Q: A glycine, with no side chain to cover its backbone, lies in the site this nanobody is modelled against, on a cell entry (Mce) related family protein from Streptomycetaceae.

The target is: MNANPFNLRVIEEFRANGGAVGGEFAGTPLLLLTTRGARSGELRTTPLVYLPDADGRPHVFALNGGAPVAPAWYHNLRAHPESLRVELGGDAFPARAVEVTDPAEYEELWRRQTAAEPKFAAFRERAGRAIPVVRLERRG

The starting nanobody is: QLQLVESGGGLVQAGGSMRLSCAASGTIYNYIIGWHRQAPGKQRELVAKIVQLLAEYDDSVKGRFTISRDNTKNTVYLQMNSLKVEDTAVYYCAAKSVGRRKPDYWGQGTQVTVSS

The two are predicted to dock like this:
Amino acid sequence: MNANPFNLRVIEEFRANGGAVGGEFAGTPLLLLTTRGARSGELRTTPLVYLPDADGRPHVFALNGGAPVAPAWYHNLRAHPESLRVELGGDAFPARAVEVTDPAEYEELWRRQTAAEPKFAAFRERAGRAIPVVRLERRG
Amino acid sequence: QLQLVESGGGLVQAGGSMRLSCAASGTIYNYIIGWHRQAPGKQRELVAKIVQLLAEYDDSVKGRFTISRDNTKNTVYLQMNSLKVEDTAVYYCAAKSVGRRKPDYWGQGTQVTVSS
């Protein structure tokens, strides 16, 4: 259940406009990630900024806005990896998560993301922890 | 259902330049957009693709062709410079969803003819 009114409004706009969201997200690539709650088992949908690779596979950063703890969606993803769904543009698909572990690939993704969204560098520094980078791939 | 319309093809002398456009009926930022070409008697081949701002090229066109996009117009471009006779082909715009083996949508194609 998405209790955050801001997230609910973003989700509604995303779905109504084929993945486009205005305001502070104008021109920002967003996807919706649906995870199963690690404790509750309830589905939760979170809008996330993503970075595609050359094959269009989206990567998401478990930044939690720079908070010192990982976001709930990352814990949910780890607990229930079989229950992931992605909405991307007007497309929706079941997904699998691949954590990026190769150091060269990890740092290249960070370089590209901070070039596109400079505030990610400040979030990374503020978080004070290793930030998982997760590639989301179509399953099926 | 995304519709793709190519334009900008025609006749050009070898060494010349041409820009193709692919106009989409809706948002394309989540698709891999590719330019493919098919010369007479040959298989259709991918020559360039773009997702967001990340572009990749076939070796035969690298350094001569540039793919780019204008998200405000839902349009992808192929700038073709230093054209050669072997670039003669019908050029197709295609959109592929992530994880698919083949494009989901194709344009009708635009003829490019390079004369010596």

How are its variants compared?

A: Every structure and every effect on binding is computed, not measured. Each mutation is made in the binder and judged against the parent, the best design so far. Numbering is sequential along each chain, with no antibody scheme.

Q: Does Q52→I make the association with the target less stable?

A: Yes, it is predicted to be far less stable. This CDR2 glutamine hydrogen-bonds to target Y50 and rests on target P52. With isoleucine, no reliable bound arrangement emerges, so the missing polar group is only a possible cause.

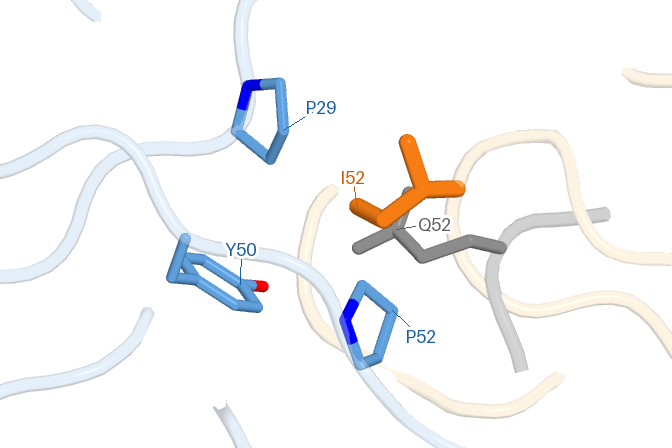
Q52→I near target P29, Y50 and P52, with the old side chain gray, the new one orange and target residues blue. Throughout, dashed lines are the polar contacts of just the one model drawn; some don't hold up in repeat predictions, and the text doesn't count them.

Q: Is binding gained or reduced with L53→D?

A: Gained, by prediction. The CDR2 leucine has no steady partner, whereas aspartate forms a salt bridge with R112 on a target helix, and binder L54 also comes to lie against that arginine. A polar residue probably suits this spot better than an unpartnered hydrophobic one. This variant becomes the parent.

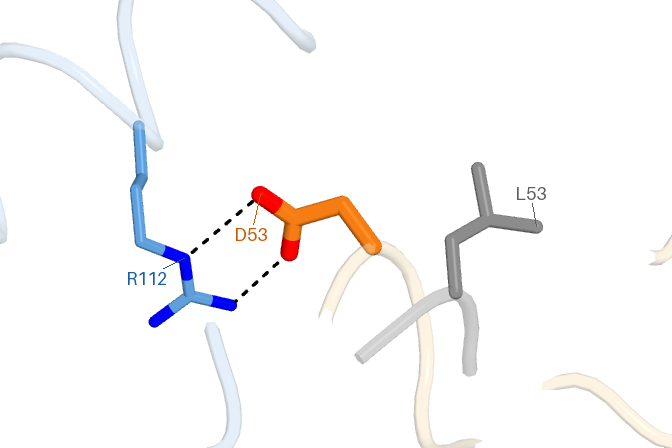
L53→D beside target R112.

Q: Is it correct to say that D53→Q outperforms this parent?

A: No, predicted performance is on par. Glutamine gives up the salt bridge to target R112 and finds no lasting contact, while binder Q52 gains a hydrogen bond to target Y50. The bridge itself therefore seems dispensable. The parent keeps its aspartate.

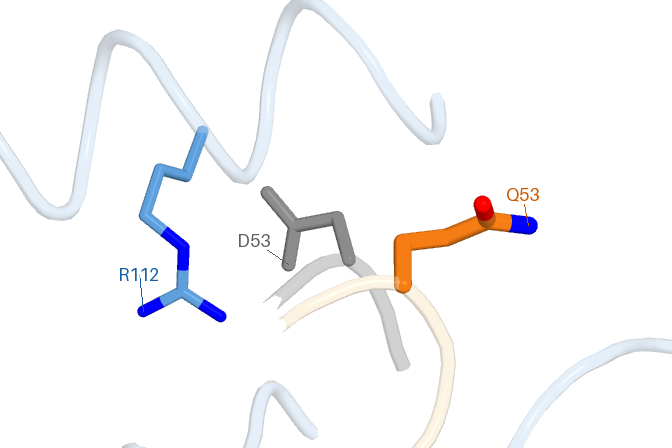
D53→Q beside target R112.

Q: Does Y29→L help or hurt?

A: It helps in the predictions. The CDR1 tyrosine touches target G27 and P29, and leucine adds T28 between them. Binder N30 also gains a hydrogen bond to target Y50, and binder K49 one to the backbone of target A54. The smaller residue may let the surfaces settle together. The parent now carries L53→D and Y29→L.

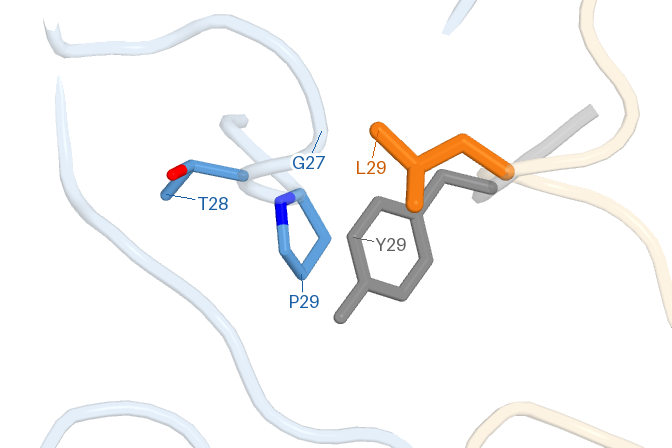
Y29→L with target G27, T28 and P29.

Q: What is your verdict on V98→T: a help, a hindrance, or neither?

A: Neither, as modelled. This CDR3 valine sits against target P52, G56, P58 and L88. Threonine, similar in shape, keeps the G56 contact and hydrogen-bonds to the target backbone at D55, G56 and R57. Those bonds plausibly offset the lost packing. Valine stays.

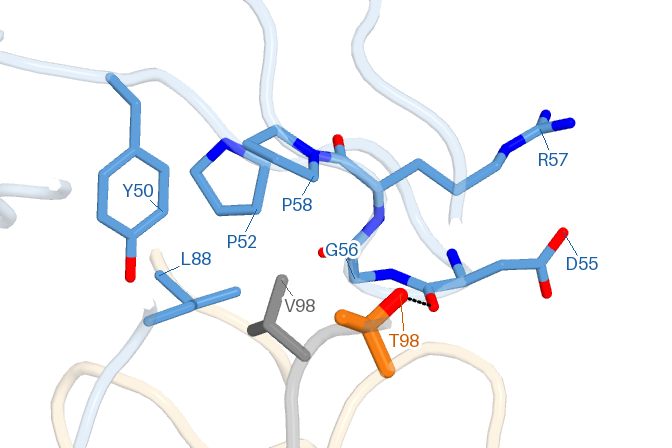
V98→T among target P52, D55, G56, R57, P58 and L88.

Q: Does V51→L make the binder stick better?

A: No, predicted binding is worse. The CDR2 valine fits against target P52 and A54, while leucine keeps only P52. The binder shifts, picking up contacts with target A20, G27 and P29 but losing that between its I32 and target G56. The extra bulk probably displaces it.

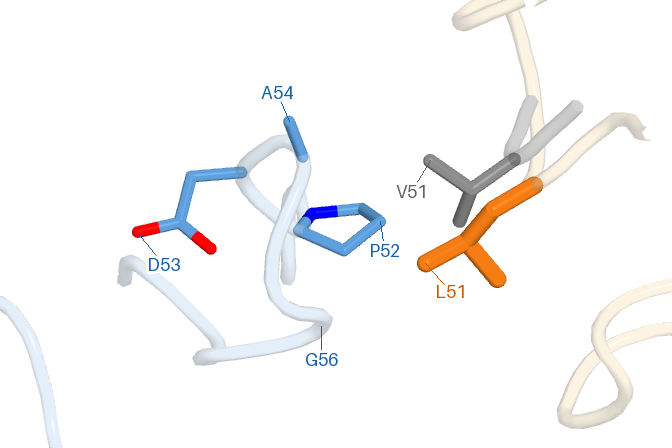
V51→L near target P52, D53, A54 and G56.

Q: Does V51→Y destabilize the association?

A: Yes, the computed loss is large. Where valine touches target P52 and A54, tyrosine yields no dependable placement of the binder. There are no new contacts to interpret, though an aromatic ring may simply be too big here.

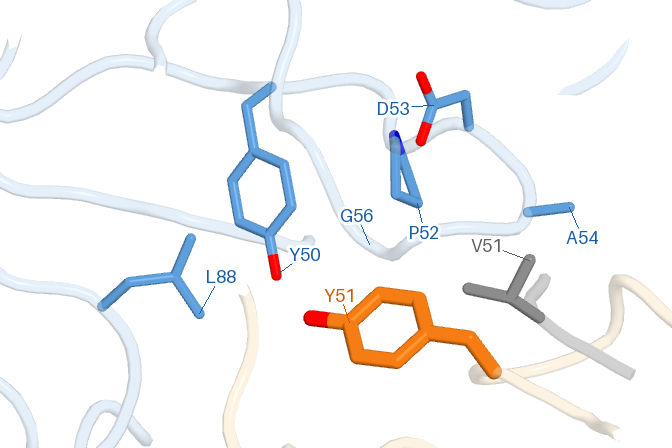
V51→Y near target Y50, P52, A54 and L88.

Q: With L54→Y, is binding gained or reduced?

A: Greatly reduced, by prediction. This CDR2 leucine spans target D53, A54 and R112, but tyrosine touches only A54. Binder L29 and V98 also lose their contacts with target P29 and P58, respectively. Leucine's branched shape seems to fit between that stretch and the helix better than a flat ring.

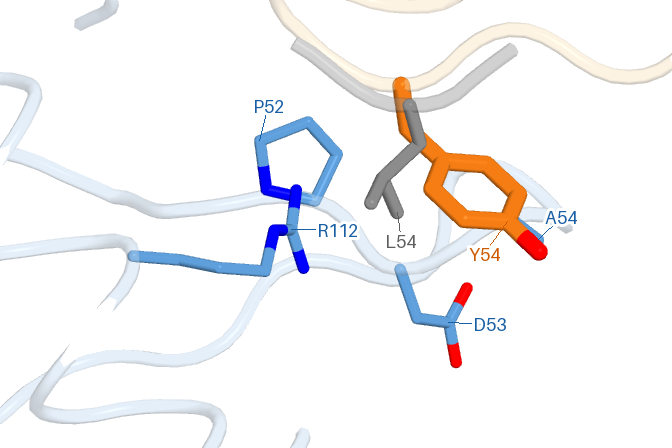
L54→Y with target P52, D53, A54 and R112.

Q: Would it be fair to say I32→N outperforms the parent?

A: No, it is predicted to fall far short. The CDR1 isoleucine lies on target G56, the glycine you mention. Asparagine merely grazes target A54, and binder K49 loses its hydrogen bond to that residue's backbone. A hydrophobic side chain probably covers the glycine better than an amide, which is costly to remove from water.

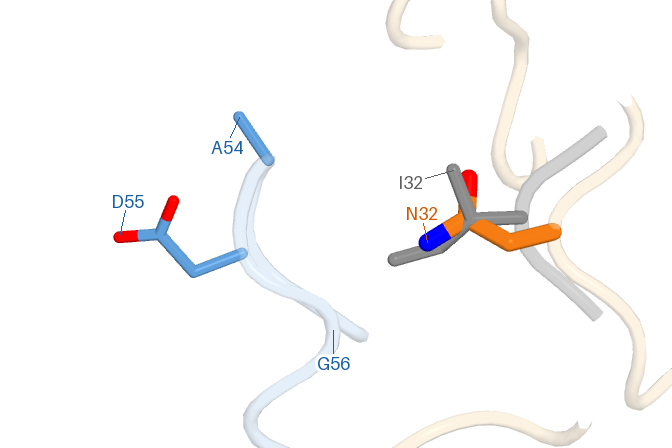
I32→N beside target A54, D55 and G56.

Q: Does V51→E help or hurt?

A: It hurts predicted binding badly. Valine's contacts with target P52 and A54 give way to a complex too uncertain to read. Glutamate is longer, and its charge may be unwelcome near target D53, but both explanations are inferences.

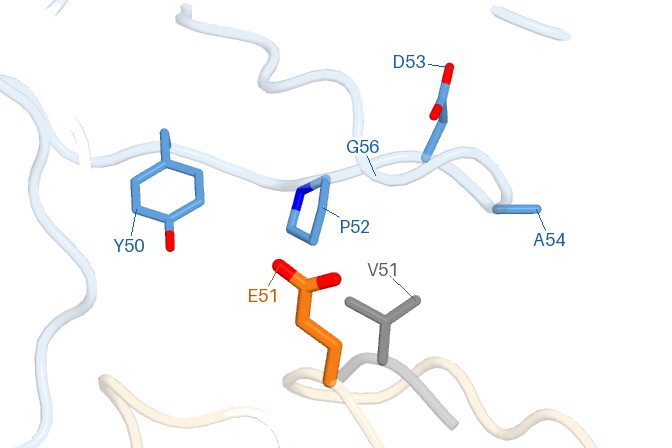
V51→E near target P52, D53, A54 and G56.

Q: Is G99→R a help, a hindrance, or neither?

A: A hindrance, as computed. The backbone of this CDR3 glycine hydrogen-bonds to target R138 and to the backbone of target G56. Arginine loses both bonds and reaches target F93, but places its positive charge close to target R138. Repulsion or bulk may explain the cost.

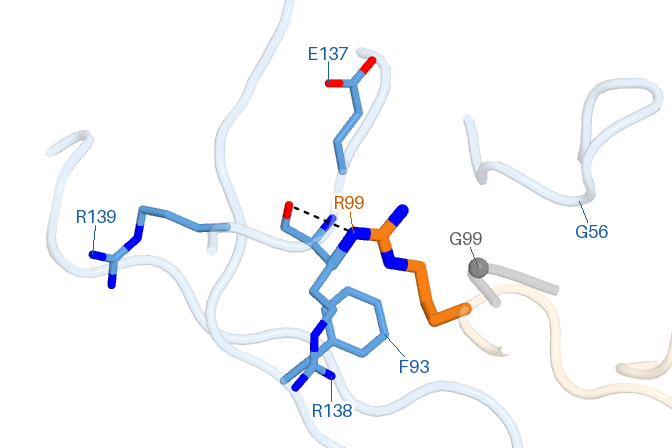
G99→R with target G56, F93 and R138.

Q: In your view, does V51→S improve the binder's hold?

A: No, expected binding stays roughly where it is. Serine loses valine's contact with target P52, keeps A54 and hydrogen-bonds to the backbone of target D53. Given the leucine, tyrosine and glutamate results, small size seems to matter more here than hydrophobicity. The parent retains valine.

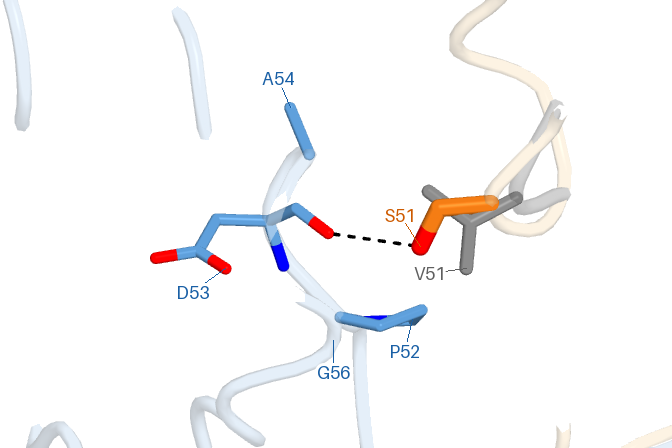
V51→S near target P52, D53, A54 and G56.

Q: Does L54→N make the complex less stable?

A: Yes, much less stable in the predictions. Of leucine's contacts with target D53, A54 and R112, asparagine retains only A54, just as tyrosine does. Binder K49 also loses its bond to the target backbone. A neutral amide apparently cannot replace the leucine's nonpolar surface.

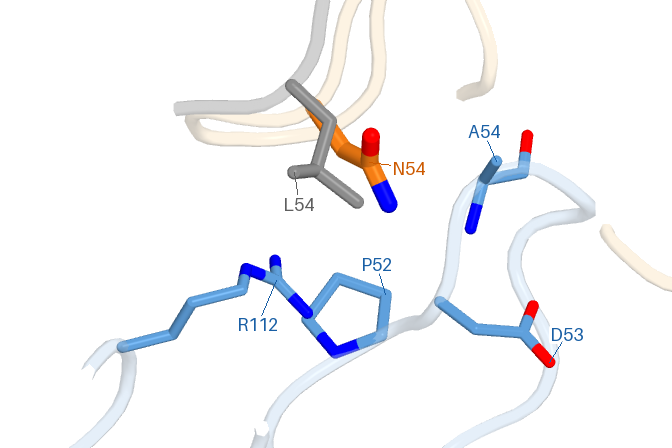
L54→N with target P52, D53, A54 and R112.

Q: And is binding gained or reduced with L54→D?

A: Reduced, as modelled. Aspartate forms salt bridges with target R111 and R112 but leaves target D53 and A54. Meanwhile the binder's own D53 loses its bridge to target R112. The adjacent acids may compete for that arginine, and the new charge pairs seem not to repay the lost packing.

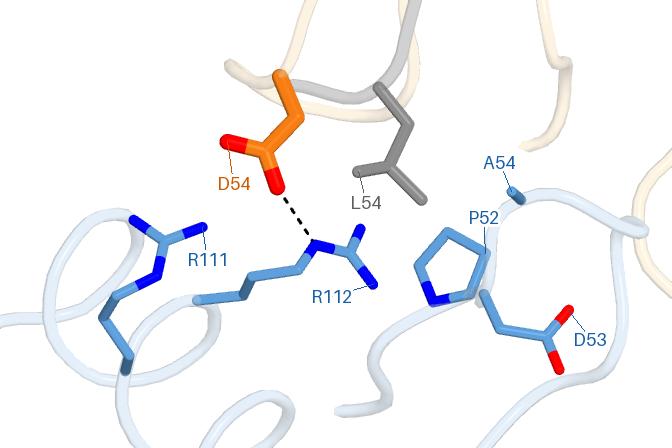
L54→D with target D53, A54, R111 and R112.

Q: Is it correct that N30→I does better than the parent?

A: No, it is predicted to underperform. The CDR1 asparagine hydrogen-bonds to target Y50 and touches target L88. Isoleucine contacts target L88 and G89 but cannot make that bond, and binder L29, K49 and V98 each lose a contact. The amide may help hold the binder in register.

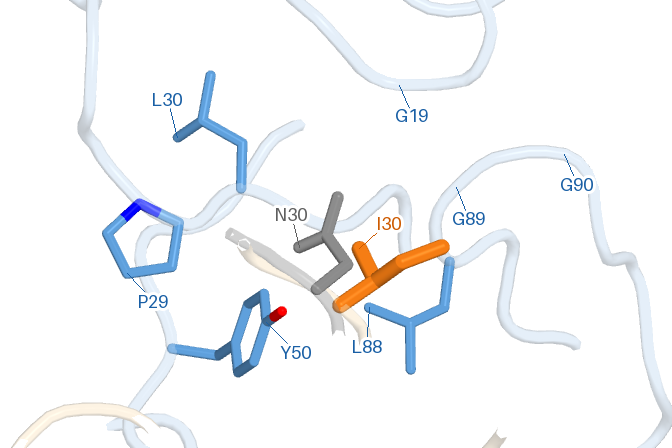
N30→I near target Y50, L88 and G89.

Q: What about L54→E: does it help or hurt?

A: It hurts, by computation. Glutamate pairs with target R111 and still lies along target R112, yet gives up leucine's contacts with target D53 and A54. Binder D53 again loses its salt bridge. Both acids cost less than tyrosine or asparagine, suggesting that the target's arginines offer partial compensation.

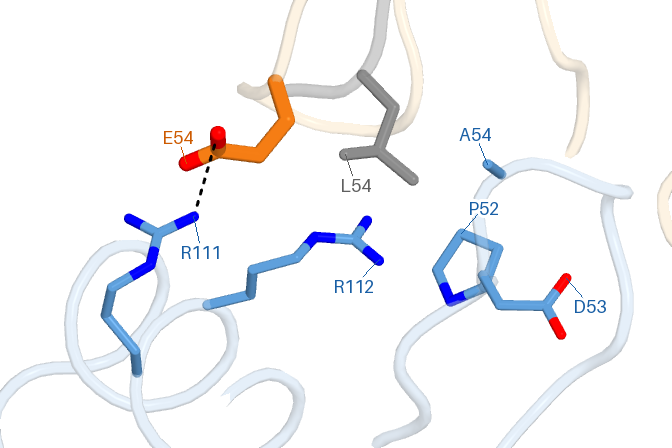
L54→E with target D53, A54, R111 and R112.

Q: How would you judge G99→S: help, hindrance, or neither?

A: Neither, according to the prediction. Glycine's backbone bonds to target G56 and R138 go, but serine hydrogen-bonds to target D91 and touches target F93. This looks like an even trade, without arginine's size or charge. Glycine remains in the parent.

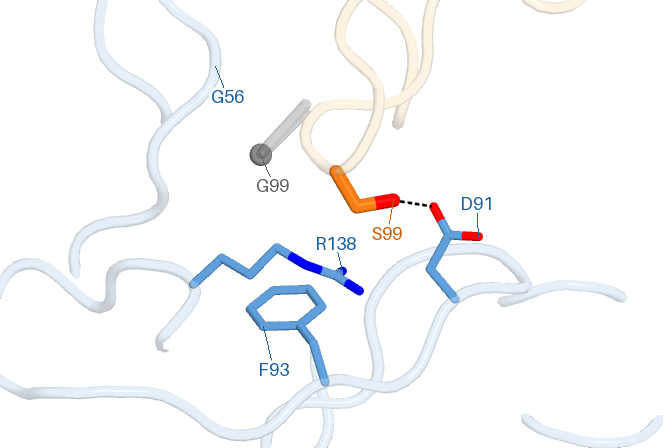
G99→S with target G56, D91, F93 and R138.

Q: Does S97→L make the binder stick better to the target?

A: Yes, predicted binding improves greatly. The CDR3 serine makes no consistent contact, while leucine nestles against target L88 and G89. Binder K49 gains packing against target A54, and binder R100 against target D91, although binder E56 comes near the like-charged target D55. Burying more nonpolar surface is the likely benefit. This mutation is carried forward.

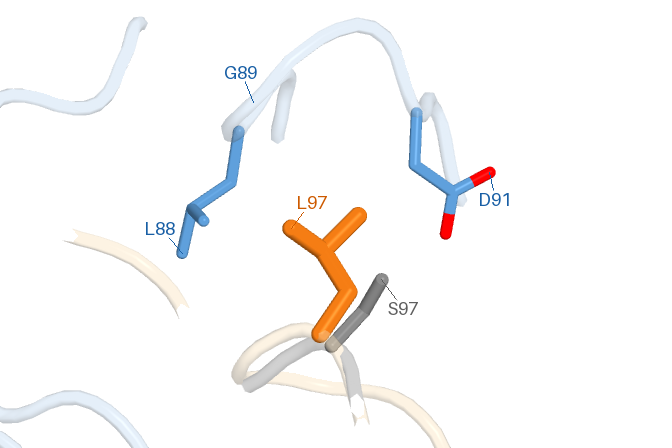
S97→L beside target L88, G89 and D91.

Q: Which design is best overall?

A: The one combining Y29→L, L53→D and S97→L. It is predicted to bind far better than the starting nanobody, with a confidently modelled interface.

Its sequence is: QLQLVESGGGLVQAGGSMRLSCAASGTILNYIIGWHRQAPGKQRELVAKIVQDLAEYDDSVKGRFTISRDNTKNTVYLQMNSLKVEDTAVYYCAAKLVGRRKPDYWGQGTQVTVSS

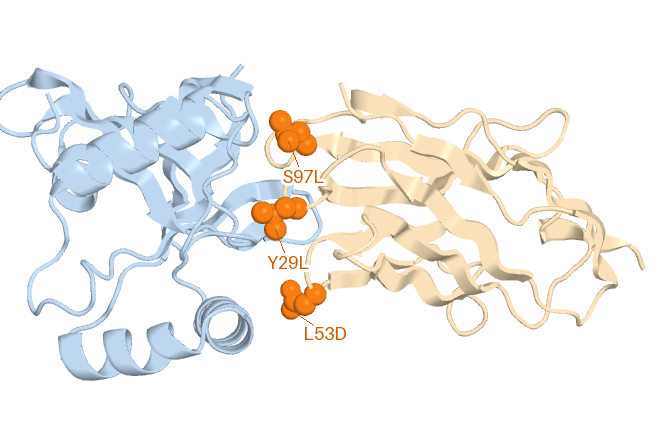
The whole final complex, with the target pale blue, the binder pale orange and the side chains that differ from the start as orange spheres.

Q: What does this target want from a binder?

A: The predictions favor close, well-sized packing along the target's P52 to G56 stretch, supplied by binder I32, V51, L54 and V98. They also favor leucine at binder 97, against target L88 and G89, and at binder 29, against the target's G27 to P29 loop.

Polar contacts surround that packing. Binder N30 bonds to target Y50, and binder K49, D53 and R100 pair with target D55, R112 and D91, respectively, though no variant tests K49 or R100. Glutamine serves about as well at binder 53, as do small hydroxyl-bearing residues at binder 51, 98 and 99.

On the binder, the predictions disfavor larger residues at 51, isoleucine in place of the amides at 30 and 52, asparagine at 32 and arginine at 99. They also disfavor trading L54 for an aromatic, amide or acidic side chain, even one that makes new salt bridges.